User: The target is the carrier domain of AmbB, the AMB antimetabolite synthetase of Pseudomonas aeruginosa.

Target sequence: LPSDPLEQALHQAWQAQLGAPPRAGQGFYAAGGDSLRAVHLLATLRQRLSRRVPLQAFAGGPATPEALLELLRQAA

Starting minibinder: MSEEEKKLRKLVKENRKEGYNSKLMKDLLDDAKEFAKENKDDPKILKEVNEMIKIIEFAYNELKKLEQQ

This is the structural model for those sequences.
Amino acid sequence: LPSDPLEQALHQAWQAQLGAPPRAGQGFYAAGGDSLRAVHLLATLRQRLSRRVPLQAFAGGPATPEALLELLRQAA
Amino acid sequence: MSEEEKKLRKLVKENRKEGYNSKLMKDLLDDAKEFAKENKDDPKILKEVNEMIKIIEFAYNELKKLEQQ
């Protein structure tokens, strides 16, 4: 069972944007994401988690679920 | 209406459904502009973040107009 509320929030928001759960190692853009969905996902995470999730989540990096989760944890 | 404009209006519509406000978008816009400055010498990052800036700025402006009504 997922025990990490940050991971749960990421998975729910990702699925809401892309229509499928995140897969280990698969980047957001490789999964069908685009800049519009990235902005929406970033804004959703910032609002729901009250964290300043950084732009690096979707610009300049692989945007995999693992990379996003690490950035969420650092933004606490 | 262009396809880009349709997509941007969808973003604003979803933002309102989620209860977002222009302050959230302004904070995001400011962060995106700072990130672009930090990466001014990386054209691949600049291209991606500039596209995000356009999207965030549109959403900010539209939300701000709606909040003033």
């Amino acid at each position: 069972l997922p025990s990490d509320p940050l991971e749960q929030a990421l998975h729910q928001a990702w699925q809401a944007q892309l229509g499928a759960p995140p897969r280990a190692g698969q980047g957001f853009y490789a999964a069908g994401g685009d800049s519009l969905r990235a902005v929406h996902l970033l804004a959703t995470l910032r609002q729901r988690l009250s964290r300043r999730v950084p732009l690096q989540a979707f610009a300049g990096g692989p945007a995999t679920p693992e990379a996003l989760l690490e950035l969420l944890r650092q933004a606490a | 209406m262009s396809e880009e404009e349709k997509k941007l209006r969808k973003l604003v519509k979803e933002n309102r459904k989620e209860g977002y406000n222009s302050k959230l978008m302004k904070d995001l816009l400011d962060d995106a502009k700072e990130f672009a400055k930090e990466n001014k010498d990386d054209p691949k990052i600049l291209k991606e973040v500039n596209e995000m800036i356009k999207i965030i700025e549109f959403a900010y402006n539209e939300l701000k107009k709606l909040e003033q009504q």

All structures and effects on binding here are computed with a model, not measured. What does E51→L do in the binder's third helix?

Expert: It probably makes a poorer predicted binder, so the starting design stays. The glutamate only grazes target S35, whereas leucine rests against it. A hydrocarbon side chain may be a poor partner for that serine's hydroxyl.

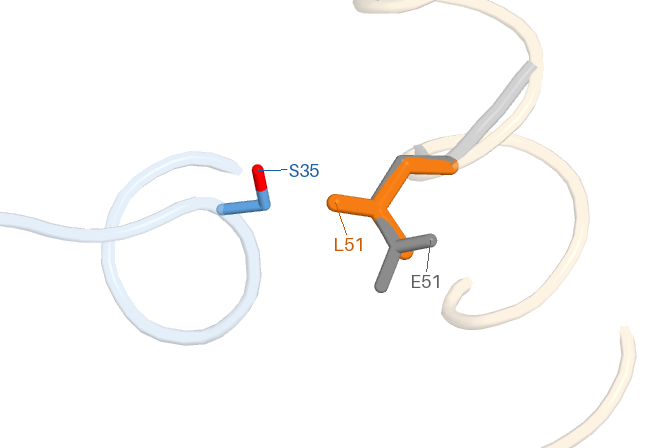
E51→L beside target S35, with the old side chain gray, the new one orange and the target blue. These views use one predicted model apiece and draw its polar contacts as dashes; the description keeps to bonds found in a majority of the models.

User: What about F35→L in helix 2?

Expert: This replacement is probably disfavored by the calculation and is dropped. Leucine still meets target L55 and Q56, but binder A32 loses touch with target L55. The larger aromatic ring may fill this patch better.

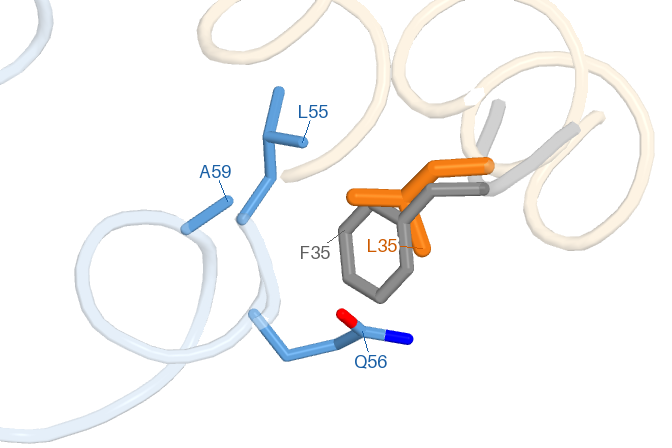
F35→L with target L55, Q56 and A59.

User: And D31→Q in helix 2 with I55→Y in helix 3?

Expert: That variant is a far poorer predicted binder and is discarded. Binder D31 forms salt bridges with target R46 and R52; neutral glutamine trades them for packing and hydrogen bonds to R46 and the backbone of target L55. Tyrosine keeps isoleucine's contacts with target S35 and L36 but loses V39. Either replacement could be responsible.

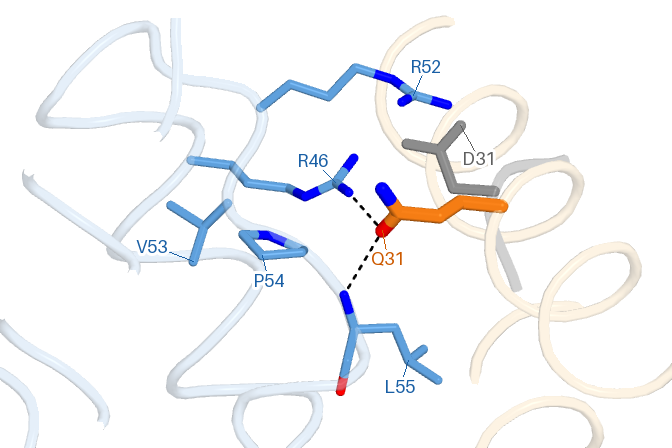
D31→Q with target R46, R52, P54 and L55.

User: How do K7→R in helix 1 and L28→M in helix 2 fare?

Expert: Together they give a better predicted binder, now the best design so far. Lysine hardly reaches target L36, while arginine lies against it and forms a salt bridge with D34, despite the target's positive R37 nearby. Flexible methionine keeps leucine's contacts with target L42 and R46 and adds A43. Both could contribute.

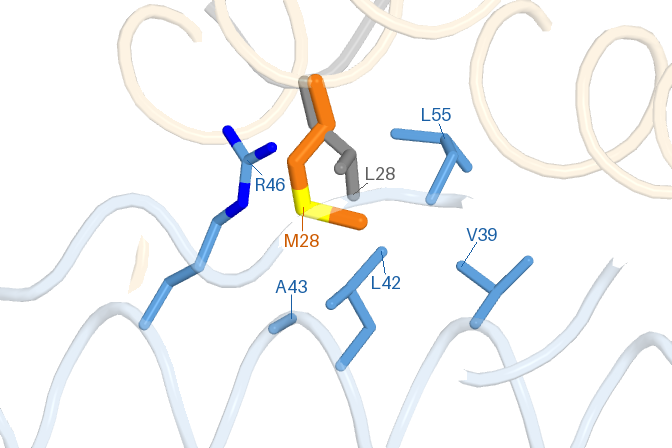
L28→M with target L42, A43 and R46.

User: What happens with D41→N?

Expert: The calculation is essentially indifferent, so D41 stays. Neither side chain makes a lasting target contact from this binder loop.

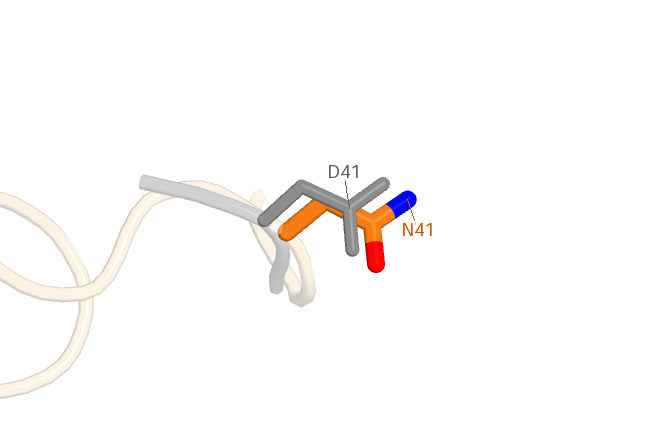
D41→N, with no target residue near enough to draw.

User: Suppose M28→L restores the leucine while R7 stays?

Expert: That is slightly disfavored, and M28 is kept. Leucine holds target L42 and R46 but gives up A43, suggesting a modest benefit from methionine's reach.

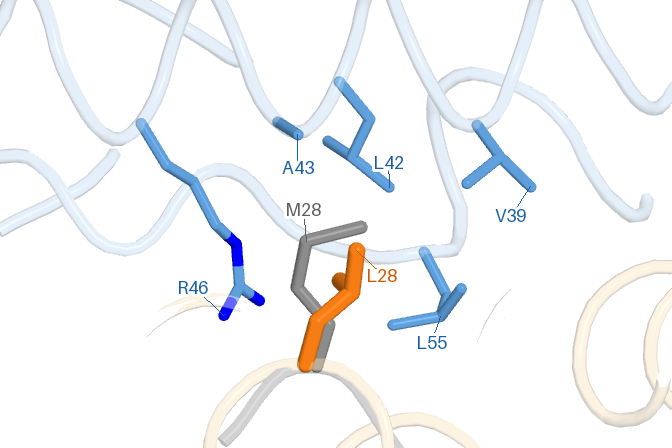
M28→L with target L42, A43 and R46.

User: What of Y20→N, in the loop after helix 1, with I55→W?

Expert: The pair is slightly favored by the calculation and becomes the best design so far. Tyrosine covers target A43, T44 and Q47, while the smaller asparagine touches only Q47. Binder E18 leaves its salt bridge with target R48 to hydrogen-bond with H40 and T44, perhaps using the vacated space. Tryptophan retains target L36 and V39 but loses S35. The two effects cannot be separated here.

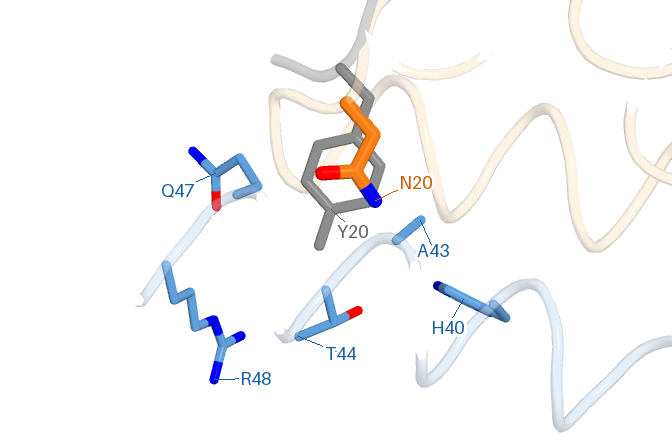
Y20→N with target H40, A43, T44 and Q47.

User: How about R7→L and N15→Y, both in helix 1?

Expert: The result is a poorer predicted binder, so neither is adopted. Leucine cannot make arginine's salt bridge with target D34 and scarcely reaches L36. Tyrosine sits more fully against target H40 and A43 than asparagine does, but binder E18 loses its hydrogen bond to H40. The lost polar contacts may outweigh the added packing.

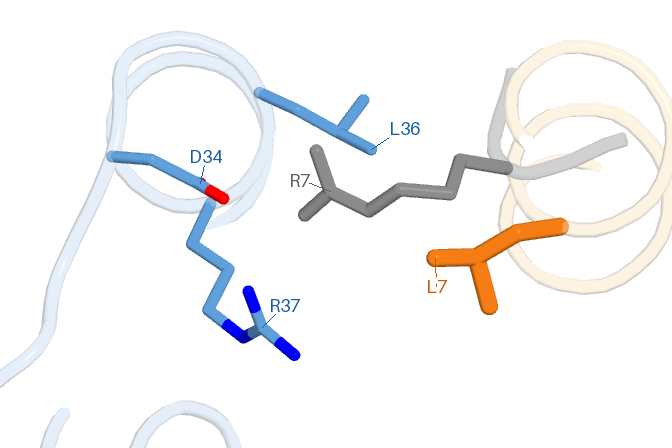
R7→L with target D34, L36 and R37.

User: And L24→Y in helix 2?

Expert: Predicted binding is about the same, and L24 remains. Leucine touches target A43 and Q47, tyrosine only Q47. Binder E18 loses its hydrogen bonds, but a new one from the binder's G19 backbone to target Q47 may compensate.

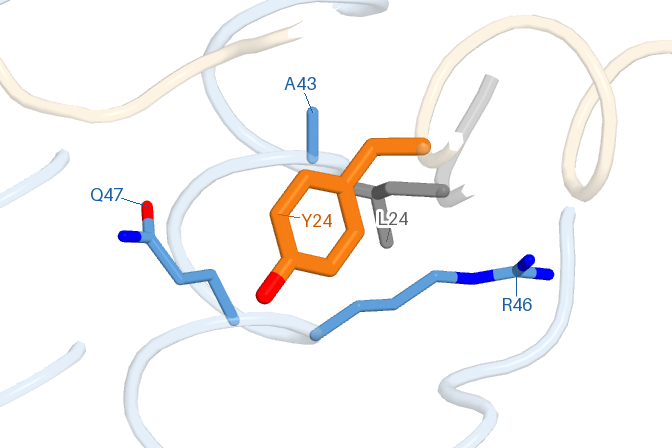
L24→Y with target A43, R46 and Q47.

User: What does M28→Q do?

Expert: It is neither favored nor disfavored, so methionine stays. Glutamine loses target R46 but still lies against L42 and A43, and its amide hydrogen-bonds to the target backbone at V39 and A43. A polar side chain of similar length apparently serves too.

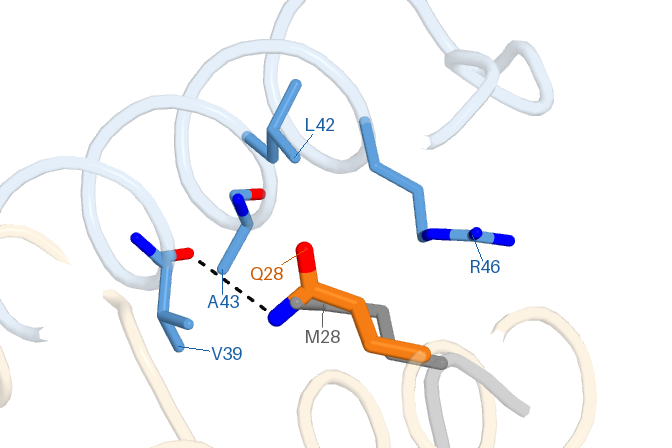
M28→Q with target V39, L42, A43 and R46.

User: What if N15→Q is combined with D31→Q?

Expert: The variant is a comparable predicted binder and is not carried forward. Binder Q31 exchanges the salt bridges for a hydrogen bond to target R46, which also pairs with binder D27. The longer Q15 gains hydrogen bonds to target H40 and T44, possibly offsetting a loss. This casts suspicion on I55→Y in the earlier pairing, though the surrounding sequence differs.

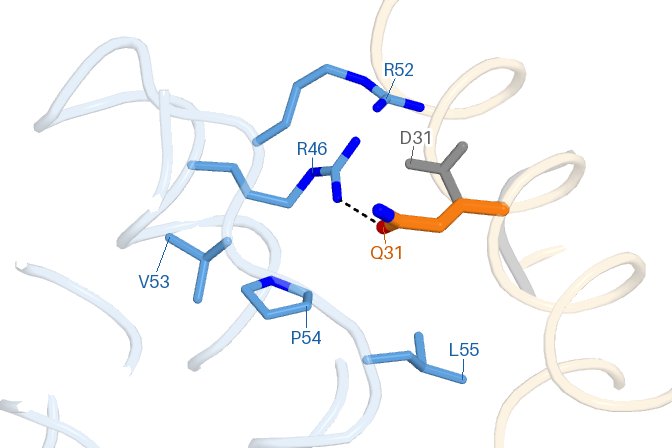
D31→Q with target R46, R52, P54 and L55.

User: How does E18→N, in helix 1, compare?

Expert: It is disfavored by the calculation, and E18 stays. Glutamate hydrogen-bonds to target H40 and T44, which the shorter, neutral asparagine only brushes. With no other contacts changing, length or charge appears to matter here.

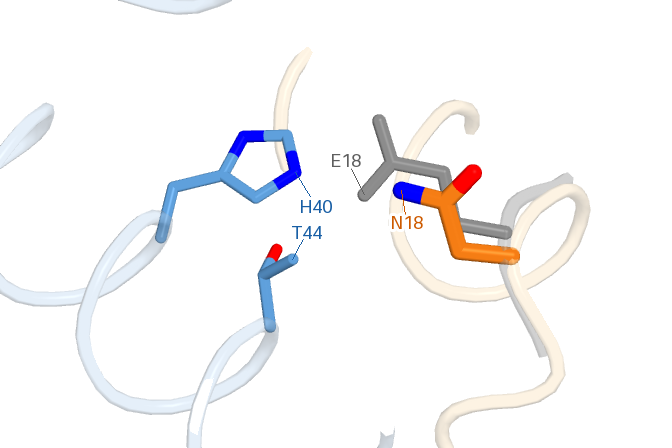
E18→N with target H40 and T44.

User: What does F35→L do in the best design so far?

Expert: Here it makes a far poorer predicted binder, so F35 is retained. Phenylalanine spans target L55, Q56 and A59; leucine misses A59, and binder D31 loses its salt bridge with target R52. Both tests of this replacement suggest that the broad ring helps seat helix 2.

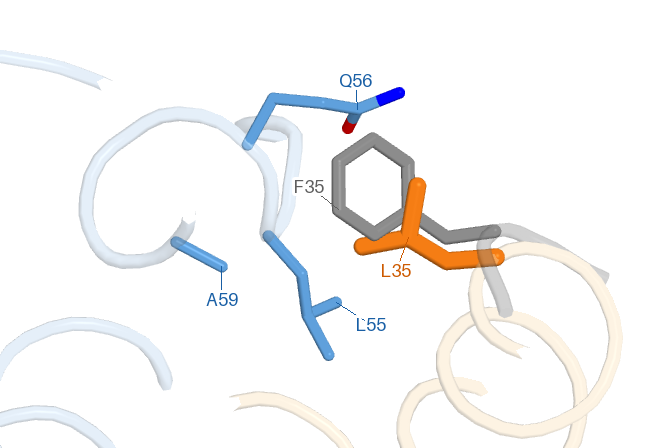
F35→L with target L55, Q56 and A59.

User: And I45→N with E51→H, both in helix 3?

Expert: The calculation has no real preference, and neither is kept. Asparagine largely gives up isoleucine's contact with target G60, while histidine gains a hydrogen bond to target S35. The effects may cancel, or both may be small.

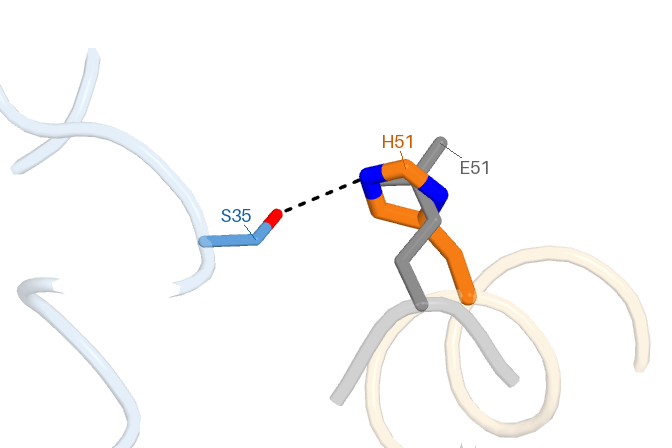
E51→H with target S35.

User: What about G19→V in the first loop with E48→Y in helix 3?

Expert: This variant is strongly disfavored and is set aside. Valine presses on target Q47, which glycine only skims. Tyrosine meets target Y29, A59 and G60 but lacks glutamate's hydrogen bond to the G60 backbone. Binder R7 also loses target D34 and L36. Replacing a flexible glycine might strain the loop and shift helix 1, but neither replacement is tested alone.

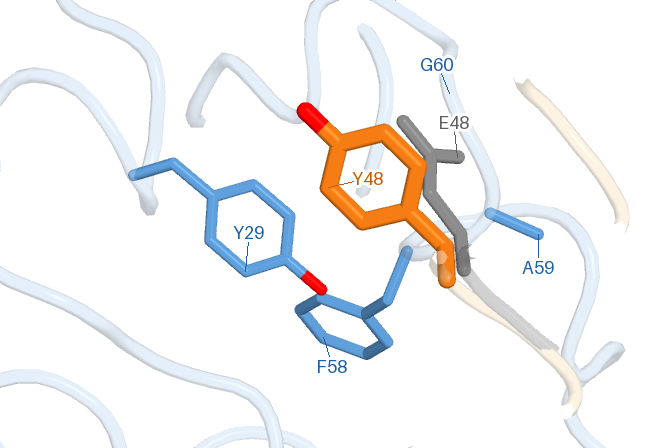
E48→Y with target Y29, F58, A59 and G60.

User: How does M28→L fare alongside I45→A?

Expert: It comes out about level in predicted binding, so the best design so far stands. Alanine hardly reaches target G60, again suggesting that isoleucine's contact is dispensable. This time leucine keeps target A43 as well as L42 and R46, which may explain why no cost appears.

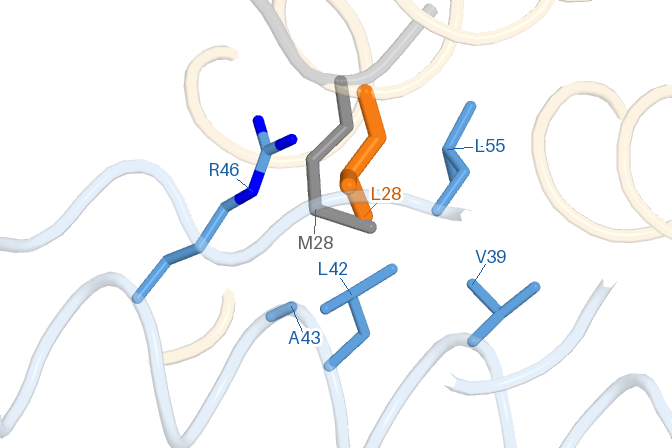
M28→L with target L42, A43 and R46.

User: And R7→K with E48→A?

Expert: They yield a poorer predicted binder and are dropped. Lysine preserves the contacts with target D34 and L36. Alanine still touches target A59 but cannot hydrogen-bond to the G60 backbone, and binder F35 loses target L55. That points toward E48→A without proving it.

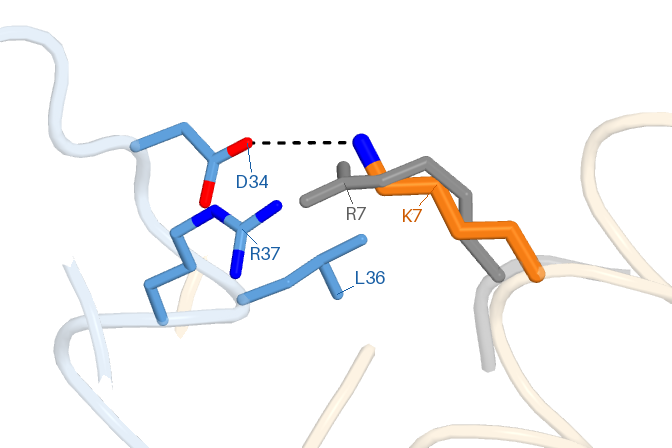
R7→K with target D34, L36 and R37.

User: What comes of M25→N in helix 2 with E51→N?

Expert: Predicted binding hardly moves, and neither is adopted. Binder position 25 loses a faint contact with target A43, and position 51 stays at the fringe of target S35, so there seems little to lose.

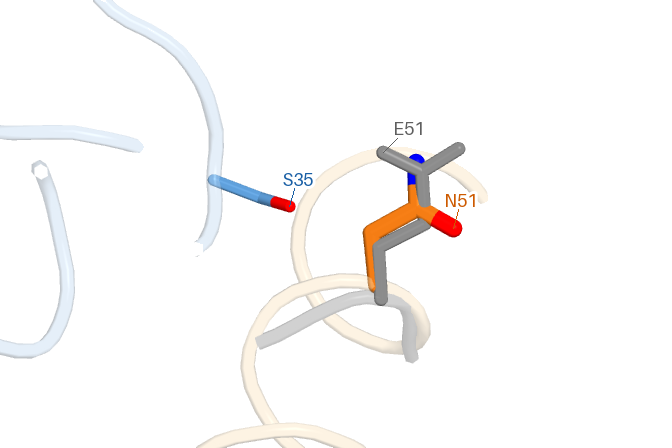
E51→N with target S35.

User: What does W55→V do in helix 3?

Expert: It is favored by the calculation and becomes the best design so far. Valine keeps target L36 and V39 and recovers S35. Binder E51 now hydrogen-bonds to that serine, and binder M52 reaches target A38. A compact side chain plausibly lets helix 3 settle closer than tryptophan allows.

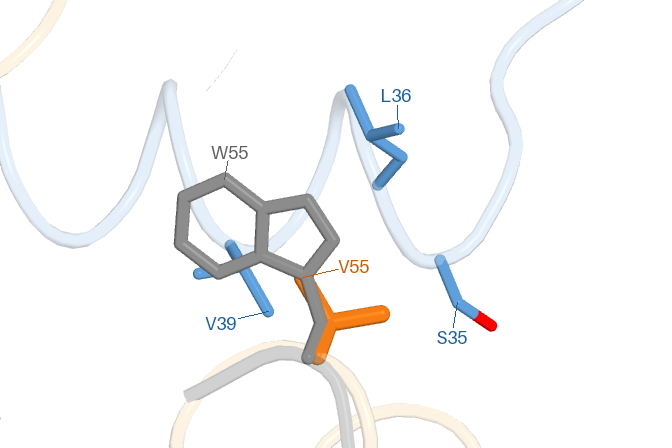
W55→V with target S35, L36 and V39.

User: Which design is best overall, and what does this target want from a binder?

Expert: The best carries K7→R, Y20→N, L28→M and I55→V, and is a far better predicted binder than the start, with a confidently modelled interface.

Its sequence: MSEEEKRLRKLVKENRKEGNNSKLMKDMLDDAKEFAKENKDDPKILKEVNEMIKVIEFAYNELKKLEQQ

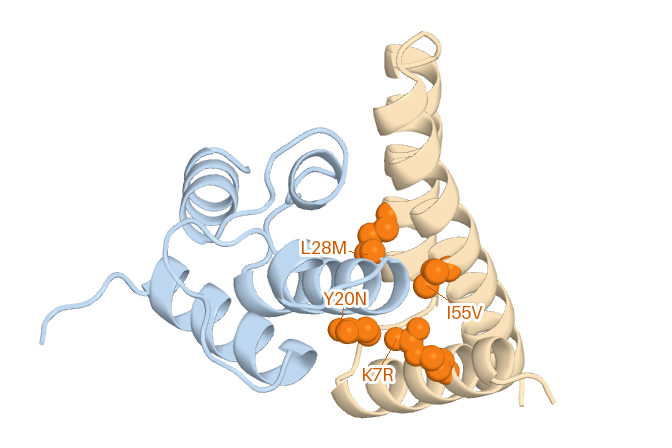
The final complex, with the target pale blue, the binder pale orange and side chains that differ from the start as orange spheres.

The predictions favor a closely fitted hydrophobic center: aromatic F35 over target L55, Q56 and A59, compact V55 against target S35, L36 and V39, and a side chain at binder position 28 that reaches target L42 and A43. Binder L11, M52 and I56 also line the interface but are untested.

Around that center, they favor a positive residue at binder position 7 facing target D34, glutamate at 18 for target H40 and T44, and probably glutamate at 48 for the target's G60 backbone. Binder D31 pairs with target R46 and R52, though glutamine is tolerated alongside N15→Q. Binder positions 24, 25, 41 and 45 accept the replacements tried, and 51 seems to prefer polar ones.

The predictions argue against leucine at binder position 35, asparagine at 18 and bulky aromatics at 55, and, less certainly, against leucine at 7 or 51 and valine in place of the loop's G19.